The target is a lactoylglutathione lyase family protein from Pseudonocardiaceae.

Target sequence: MSETLNSSGFFELGSDDPQRTEEFYGSLFGWNFGPGHGRPYTFITLPNGRMLGALWDTTEEPGTGLPPNYIVNVIEVADVEDTVRRATEAGGTVVISPTRVEQGTHFAYLRDPAGLLFAVATPVAEQQG

Starting design, a 76-residue minibinder: MKLTEEDAKRLIKEVSELYKKGFPDEELYEKLKEIYEILDKYYELGYEKRTVDFALSGYLAKLQVRINRLEEKLKQ

The predicted pose of the binder on its target:
Amino acid sequence: MSETLNSSGFFELGSDDPQRTEEFYGSLFGWNFGPGHGRPYTFITLPNGRMLGALWDTTEEPGTGLPPNYIVNVIEVADVEDTVRRATEAGGTVVISPTRVEQGTHFAYLRDPAGLLFAVATPVAEQQG
Amino acid sequence: MKLTEEDAKRLIKEVSELYKKGFPDEELYEKLKEIYEILDKYYELGYEKRTVDFALSGYLAKLQVRINRLEEKLKQ
Repeated sequence: MSETLNSSGFFELGSDDPQRTEEFYGSLFGWNFGPGHGRPYTFITLPNGRMLGALWDTTEEPGTGLPPNYIVNVIEVADVEDTVRRATEAGGTVVISPTRVEQGTHFAYLRDPAGLLFAVATPVAEQQG
Repeated sequence: MKLTEEDAKRLIKEVSELYKKGFPDEELYEKLKEIYEILDKYYELGYEKRTVDFALSGYLAKLQVRINRLEEKLKQ
């Protein structure tokens, strides 16, 4: 039984000026952004290597429905489609419909009834080498 | 197929440039699908050899969202 289901241990920052965002959080809290400076999607880690989340360059995704600057908790769920169905029945709305990446995660972006943005995903990367 | 890290970076940059140029939706959709398939294969092969990391999978997720939205737009 996974103890991380229905919880959040990963967040995503969206920024239309990711270099400035990196400089701000890096100088303030010592966050590292990688891999590969210049990619539109990077991970956020502490100096000890602990993963905090990711940073997305929102200038790369016009028309997806996400704002140019945001933060979302990514809530880990067992079944994204069921969660989306239950969320919409409870008054939430869908921003990005359930999407699968072949080798990876199933996810969706939603707003709660007050309009607060969040994401749900199946467990992020079981990293098997 | 001999896709290198530099080729992958070039393709990611190409996606950015395609959006800046404002192609018609049909053209953009086809171009993005072609690039996605190449990058997805690069990720799959590179993951087994431990030469690529999970940030590329996050990028592919974002690219898949954009492709799906174009597909829905074109069907309506």

All structures and binding outcomes here are computed predictions rather than measurements.

## Mutant 1: p.Ala55Leu

Ala55, on binder helix 3, lightly brushes target Tyr41 and Phe43. What p.Ala55Leu produces is weaker predicted binding, so the starting sequence remains the working design. The mutant cannot be placed reliably on the target, possibly because leucine needs more room than these aromatic rings leave.

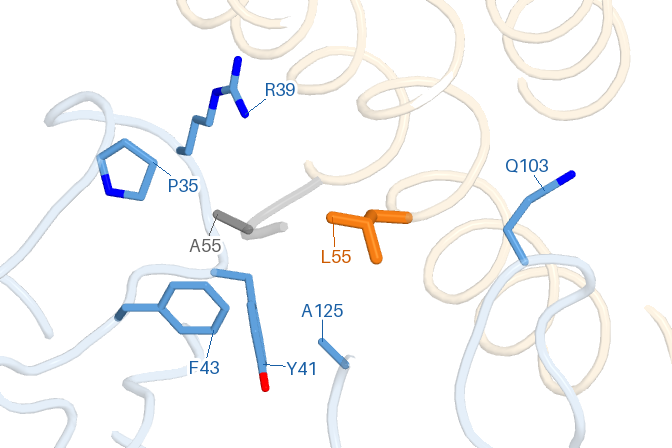
The p.Ala55Leu mutant laid onto the earlier pose near target Tyr41 and Phe43, with the old side chain gray, the new one orange and target residues blue. Throughout, dashed lines are the polar contacts of just the one model drawn; the text counts only contacts that most of the models share.

## Mutant 2: p.Leu60Met

Leu60, on binder helix 3, only grazes target Val101. The short version for p.Leu60Met: likely no change in predicted binding, and the working design keeps leucine. Methionine makes the same glancing contact, suggesting that neither hydrophobic side chain contributes much here.

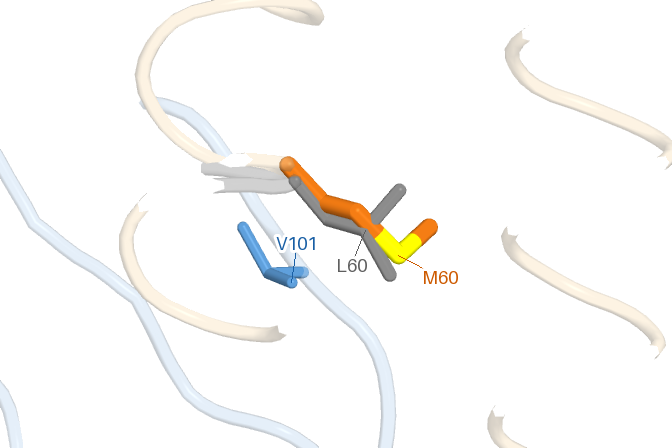
The p.Leu60Met change beside target Val101.

## Mutant 3: p.Tyr19Lys and p.Arg66Lys

Tyr19, on binder helix 1, rests against target Pro62. Arg66, on binder helix 3, lies against target Glu60 and Glu61 and hydrogen-bonds to the Glu60 backbone. With p.Tyr19Lys and p.Arg66Lys, predicted target engagement improves, and both enter the working design.

Binder Lys19 forms salt bridges with both glutamates and a hydrogen bond to the Glu60 backbone, while binder Lys66 pairs with Glu61. Binder Asp40 also gains a hydrogen bond to target Gln103. Better charge pairing with the acidic patch probably helps, though this mutant alone cannot separate the two changes.

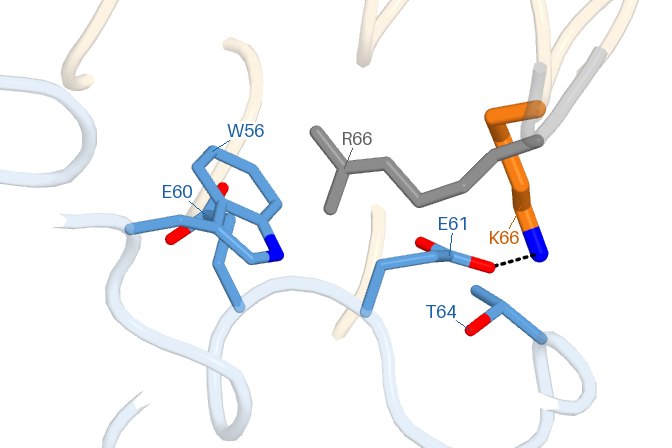
The p.Arg66Lys change near target Trp56, Glu60, Glu61 and Thr64.

## Mutant 4: p.Lys19Tyr

This change restores tyrosine where binder Lys19 pairs with target Glu60 and Glu61. For the p.Lys19Tyr mutant, the predicted strength of binding shrinks, and Lys19 stays. Tyrosine returns to target Pro62, giving up the salt bridges and the hydrogen bond, and some helix 3 contacts shift. Because binder Lys66 is still present, the comparison isolates a benefit from Lys19, most likely its positive charge.

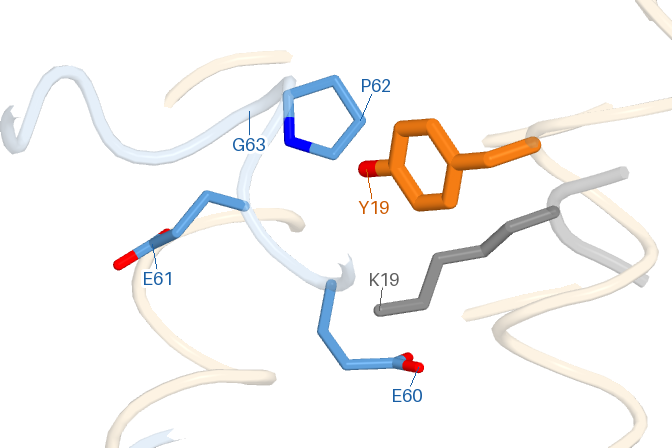
The p.Lys19Tyr change near target Glu60, Glu61 and Pro62.

## Mutant 5: p.Ser16Thr and p.Phe54Pro

Ser16, on binder helix 1, hydrogen-bonds to target Glu60. Phe54, at the start of binder helix 3, contacts target Phe43, Gln127 and Gln128. Should p.Ser16Thr and p.Phe54Pro be adopted, the target is expected to be held more tightly. Both join the working design.

Binder Thr16 keeps the hydrogen bond and adds packing against Glu60, and Pro54 still meets Phe43. Binder Ala55 gains contact with target Thr42, while binder Lys62 loses a hydrogen bond to target Tyr70. Threonine's extra methyl may improve the fit, and proline often suits a helix's first turn, but either change could be responsible.

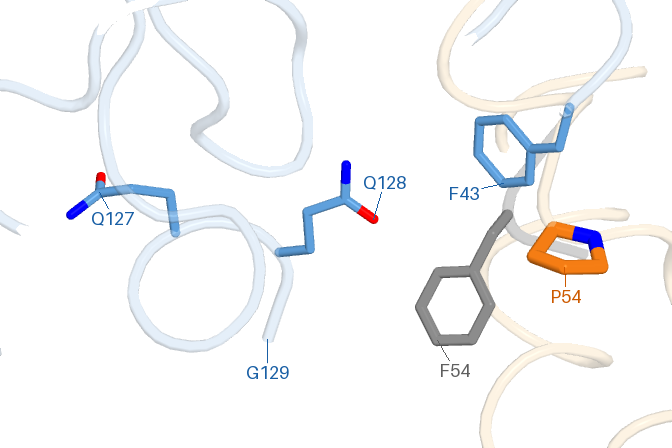
The p.Phe54Pro change near target Phe43, Gln127 and Gln128.

## Mutant 6: p.Lys19Phe and p.Gly58Met

Binder Lys19 bridges target Glu60 and Glu61, and Gly58, on binder helix 3, just reaches target Tyr41. Following p.Lys19Phe and p.Gly58Met, the complex shows severely impaired predicted binding, and neither is kept. No dependable bound arrangement emerges. Phenylalanine cannot form lysine's salt bridges, and methionine may crowd a close approach to the target.

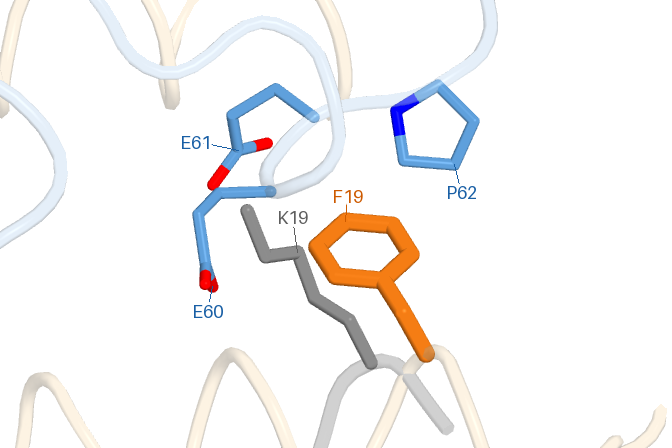
The p.Lys19Phe change near target Glu60, Glu61 and Pro62.

## Mutant 7: p.Tyr59Phe and p.Val65Leu

On binder helix 3, Tyr59 leans on target Pro40, and Val65 nestles among target Ile96, Thr99 and Phe107. What p.Tyr59Phe and p.Val65Leu produce is far weaker predicted binding, so the working design stands. The mutant's position on the target is uncertain. Although both changes are conservative, the missing hydroxyl may matter, or leucine may overfill valine's site.

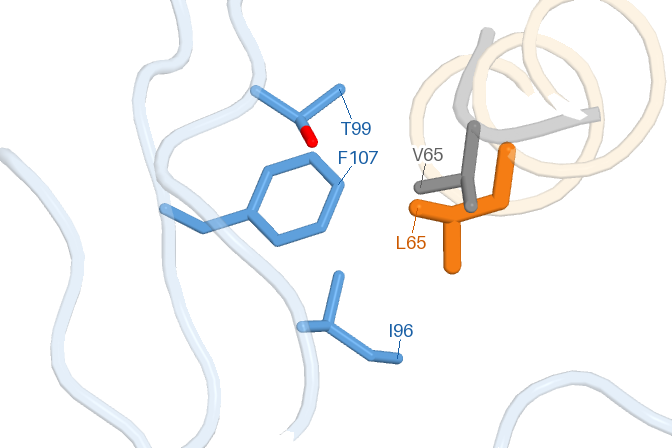
The p.Val65Leu change near target Ile96, Thr99 and Phe107.

## Mutant 8: p.Lys62Leu

Lys62, on binder helix 3, lies along target Tyr41 and Trp56, forms a salt bridge with target Glu12 and hydrogen-bonds to target Tyr109. The short version for p.Lys62Leu: much worse predicted binding, and Lys62 stays. Modelling yields no convincing complex. Leucine offers hydrocarbon to the aromatic rings but lacks the charged tip, so the lost polar contacts are the likely cause.

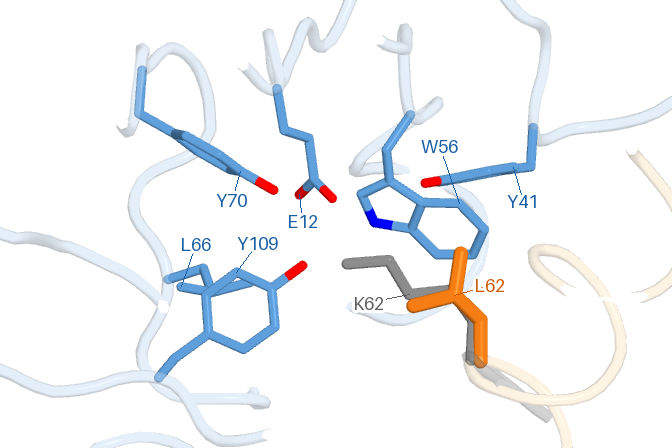
The p.Lys62Leu change among target Glu12, Tyr41, Trp56 and Tyr109.

## Mutant 9: p.Asp40Pro and p.Leu56Glu

Asp40, on binder helix 2, sits near the like-charged target Glu102, while Leu56, on binder helix 3, has no consistent target partner. With p.Asp40Pro and p.Leu56Glu, predicted target engagement is greatly reduced relative to the working design, and both are dropped. The new contacts cannot be trusted. The damage may lie in the binder's own fold, since proline can break a helix and glutamate can disrupt hydrophobic packing.

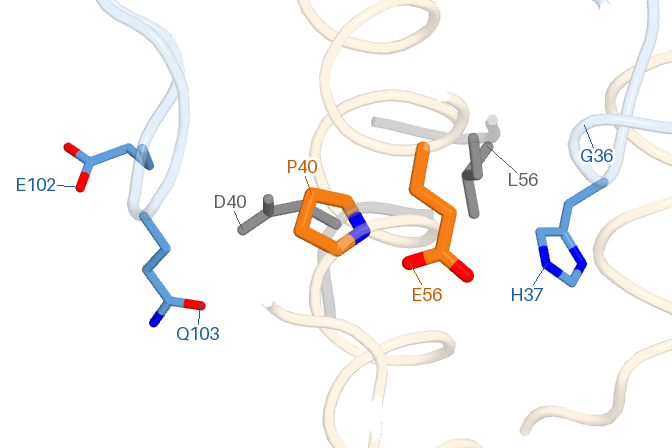
The p.Asp40Pro and p.Leu56Glu changes with target Gly36, His37, Glu102 and Gln103.

## Mutant 10: p.Gln64Arg

Gln64, on binder helix 3, contacts target Thr99 and Val101. For the p.Gln64Arg mutant, predicted binding persists at about the same strength, and the working design keeps glutamine. Arginine retains Thr99 and trades Val101 for a salt bridge with target Glu102. Binder Tyr36 and Glu44 gain contacts with target Glu102 and Gln103, respectively. The lost packing and the cost of stripping water from polar groups may cancel these gains.

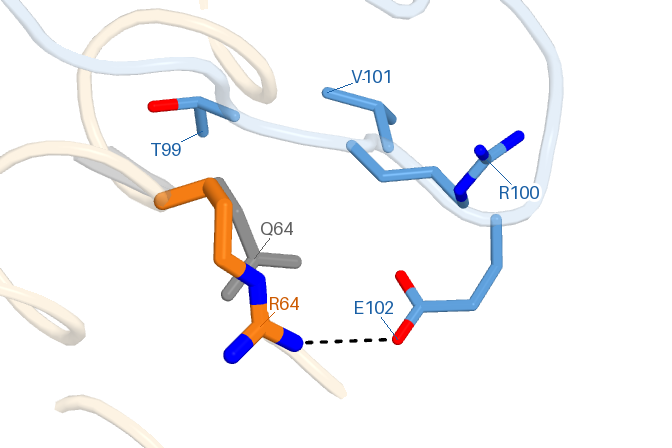
The p.Gln64Arg change near target Thr99, Val101 and Glu102.

## Mutant 11: p.Lys9Glu

Lys9, on binder helix 1, touches target His37 and hydrogen-bonds to the backbone of target Gly36. Should p.Lys9Glu be adopted, the target is predicted to be held more tightly, so it enters the working design.

Glu9 itself only skims target Arg39. However, the backbone of binder Glu5 now hydrogen-bonds to that arginine, and binder Asp53 bonds to the Gly36 backbone. Reversing the charge near Arg39 may let this target loop settle against the binder.

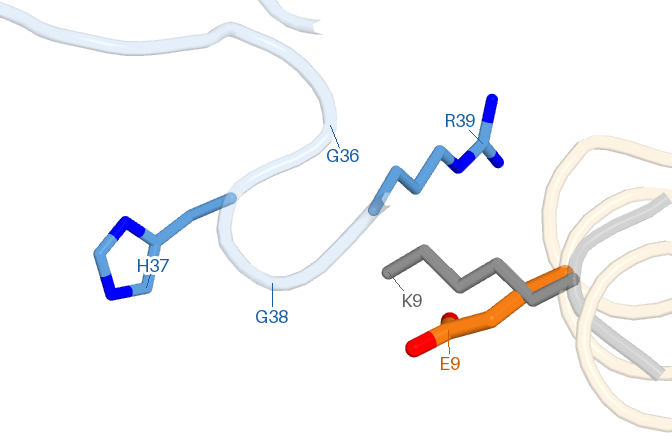
The p.Lys9Glu change near target Gly36, His37 and Arg39.

## Mutant 12: p.Gly58Phe

Binder Gly58 has only marginal contact with target Tyr41. Following p.Gly58Phe, the modelled complex shows impaired binding, and glycine stays. The ring reaches target Phe10, Tyr41, Phe43, Thr105, Phe107 and Val124, and the residue's backbone hydrogen-bonds to Thr105. Yet the hydrogen bonds just gained by binder Glu5 and Asp53 disappear, as does the packing of binder Lys19 against target Glu60. Filling this space apparently shifts the binder away from contacts elsewhere.

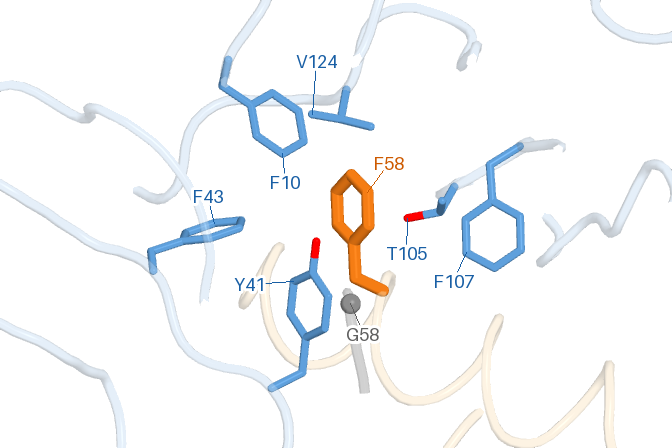
The p.Gly58Phe change among target Phe10, Tyr41, Phe43, Thr105 and Phe107.

## Mutant 13: p.Pro54Leu

Binder Pro54 sits against target Phe43. What p.Pro54Leu produces is weaker computed binding, so proline is retained. Leucine still meets Phe43, but binder Glu5, Lys19 and Asp53 lose the same contacts as in the previous mutant. Proline's value may lie in restraining the backbone where helix 3 begins.

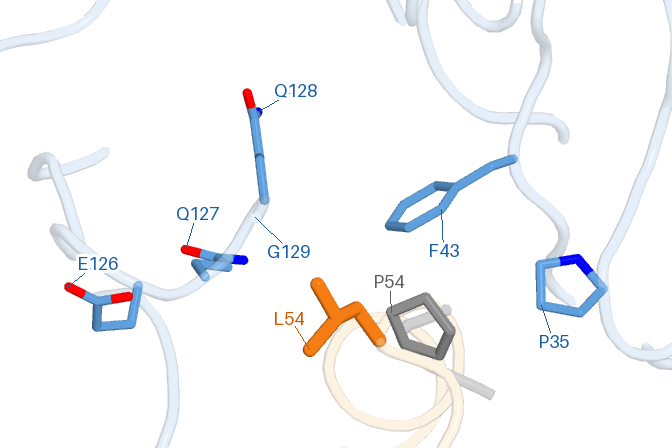
The p.Pro54Leu change near target Pro35 and Phe43.

## Mutant 14: p.Ser57Thr and p.Gly58Arg

On binder helix 3, Ser57 makes no lasting target contact, and Gly58 grazes target Tyr41. The short version for p.Ser57Thr with p.Gly58Arg: far worse predicted binding, and neither is kept. Threonine brushes target Val101 and Gly104, and arginine lies against target Tyr41 and Phe43. The same binder Glu5, Lys19 and Asp53 contacts vanish again. Bulk and charge in an aromatic site are plausible causes, though threonine may contribute.

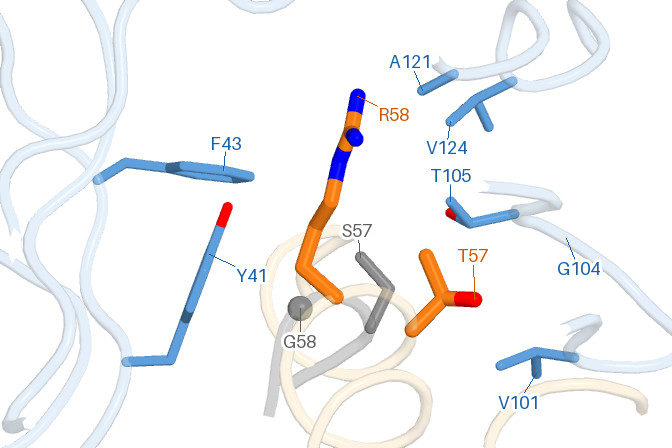
The p.Ser57Thr and p.Gly58Arg changes near target Tyr41, Phe43, Val101 and Gly104.

## Mutant 15: p.Tyr59Ser and p.Lys62Gln

Binder Tyr59 contacts target Pro40, and binder Lys62 engages target Glu12, Tyr41, Trp56 and Tyr109. With p.Tyr59Ser and p.Lys62Gln, predicted target engagement falls far below that of the working design, which stands. No credible binding mode appears. Serine has no ring to lay against proline, and glutamine cannot form a salt bridge, so either loss could explain the drop.

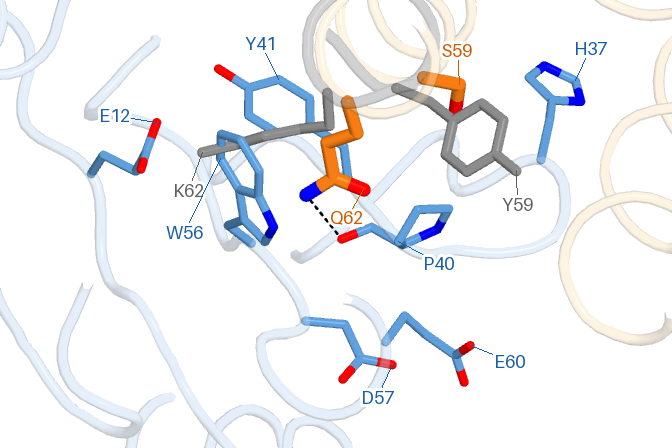
The p.Tyr59Ser and p.Lys62Gln changes near target Glu12, Pro40, Tyr41 and Trp56.

## Mutant 16: p.Val65Lys

Binder Val65 occupies the patch formed by target Ile96, Thr99 and Phe107. For the p.Val65Lys mutant, the predicted strength of binding shrinks sharply, and valine stays. The bound geometry is unresolved, but a long, charged side chain probably fits poorly on this mostly nonpolar surface. A need for compactness would also fit the earlier mutant containing p.Val65Leu.

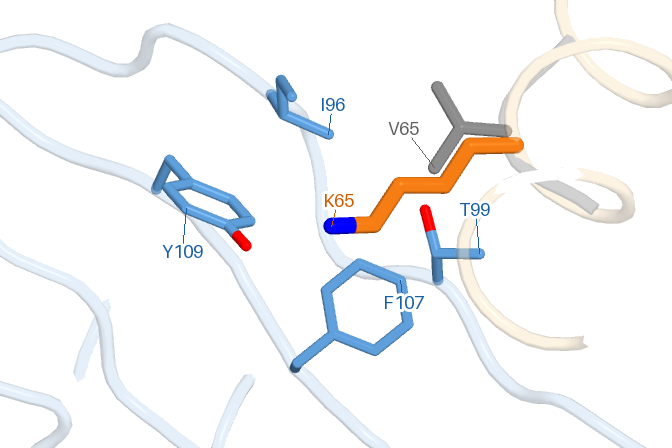
The p.Val65Lys mutant laid onto the earlier pose near target Ile96, Thr99 and Phe107.

## Mutant 17: p.Ala8Leu and p.Ala55Leu

Ala8, on binder helix 1, lightly touches target Arg39, while binder Ala55 fits against target Thr42 and Phe43. Following p.Ala8Leu and p.Ala55Leu, the complex shows greatly impaired predicted binding, and both alanines remain. No reliable placement is found. Crowding at position 55 would agree with the first mutant, but the working design has since changed, so the larger drop cannot be assigned to p.Ala8Leu.

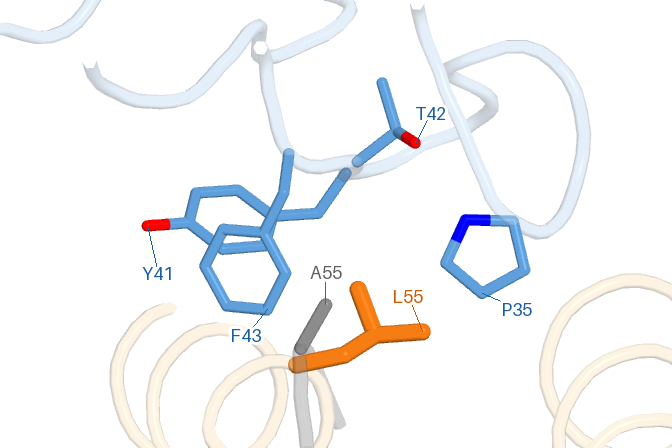
The p.Ala55Leu change near target Tyr41, Thr42 and Phe43.

## Mutant 18: p.Tyr59Val and p.Lys66Val

Binder Tyr59 rests on target Pro40, and binder Lys66 forms a salt bridge with target Glu61. Should p.Tyr59Val and p.Lys66Val be adopted, the target is expected to be held far more weakly, so neither is carried forward.

Binder Val59 still reaches Pro40, but Val66 exchanges the salt bridge for contact with target Pro62, Gly63 and Thr64. Binder Lys62 and Val65 also meet Thr64, while helix 1 loses contacts with target Arg39 and Glu60. This suggests a shift of the binder, which either change could drive.

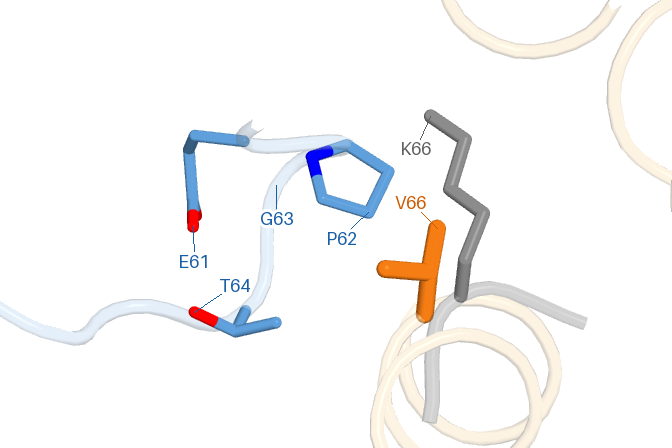
The p.Lys66Val change near target Glu61, Pro62, Gly63 and Thr64.

## The final design

The best design is mutant 11, which carries p.Lys9Glu, p.Ser16Thr, p.Tyr19Lys, p.Phe54Pro and p.Arg66Lys. It is predicted to bind far better than the starting design, and its interface is modelled with confidence.

Final sequence: MKLTEEDAERLIKEVTELKKKGFPDEELYEKLKEIYEILDKYYELGYEKRTVDPALSGYLAKLQVKINRLEEKLKQ

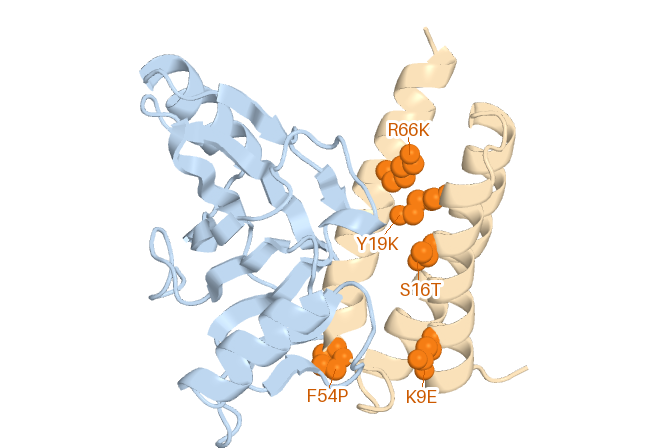
The whole final complex, with the target pale blue, the binder pale orange and side chains that differ from the start as orange spheres.

## What this target wants

The predictions favor a binder whose helix 3 carries the center of the interface. Binder Lys62 offers a charged tip to target Glu12 and a long stem to target Tyr41 and Trp56, while compact, nonpolar Val65 fits target Ile96, Thr99 and Phe107. Near target Tyr41 and Phe43, the preference is for a rigid Pro54 and a small Ala55 and Gly58 on the binder. Binder Tyr59, against target Pro40, seems worth keeping, although it is never changed alone.

Around that center, the predictions favor complementary charge. Binder Lys19 and Lys66 face the target's Glu60 and Glu61 patch, with Thr16 supplying a hydrogen bond, and binder Glu5, Glu9 and Asp53 face target Arg39. They disfavor bulk at binder positions 55 and 58, loss of positive charge at 19 or 62, a long charged residue at 65 and, more tentatively, changes that threaten the helices. Extra contacts at one position are no gain if they cost the binder its fit elsewhere.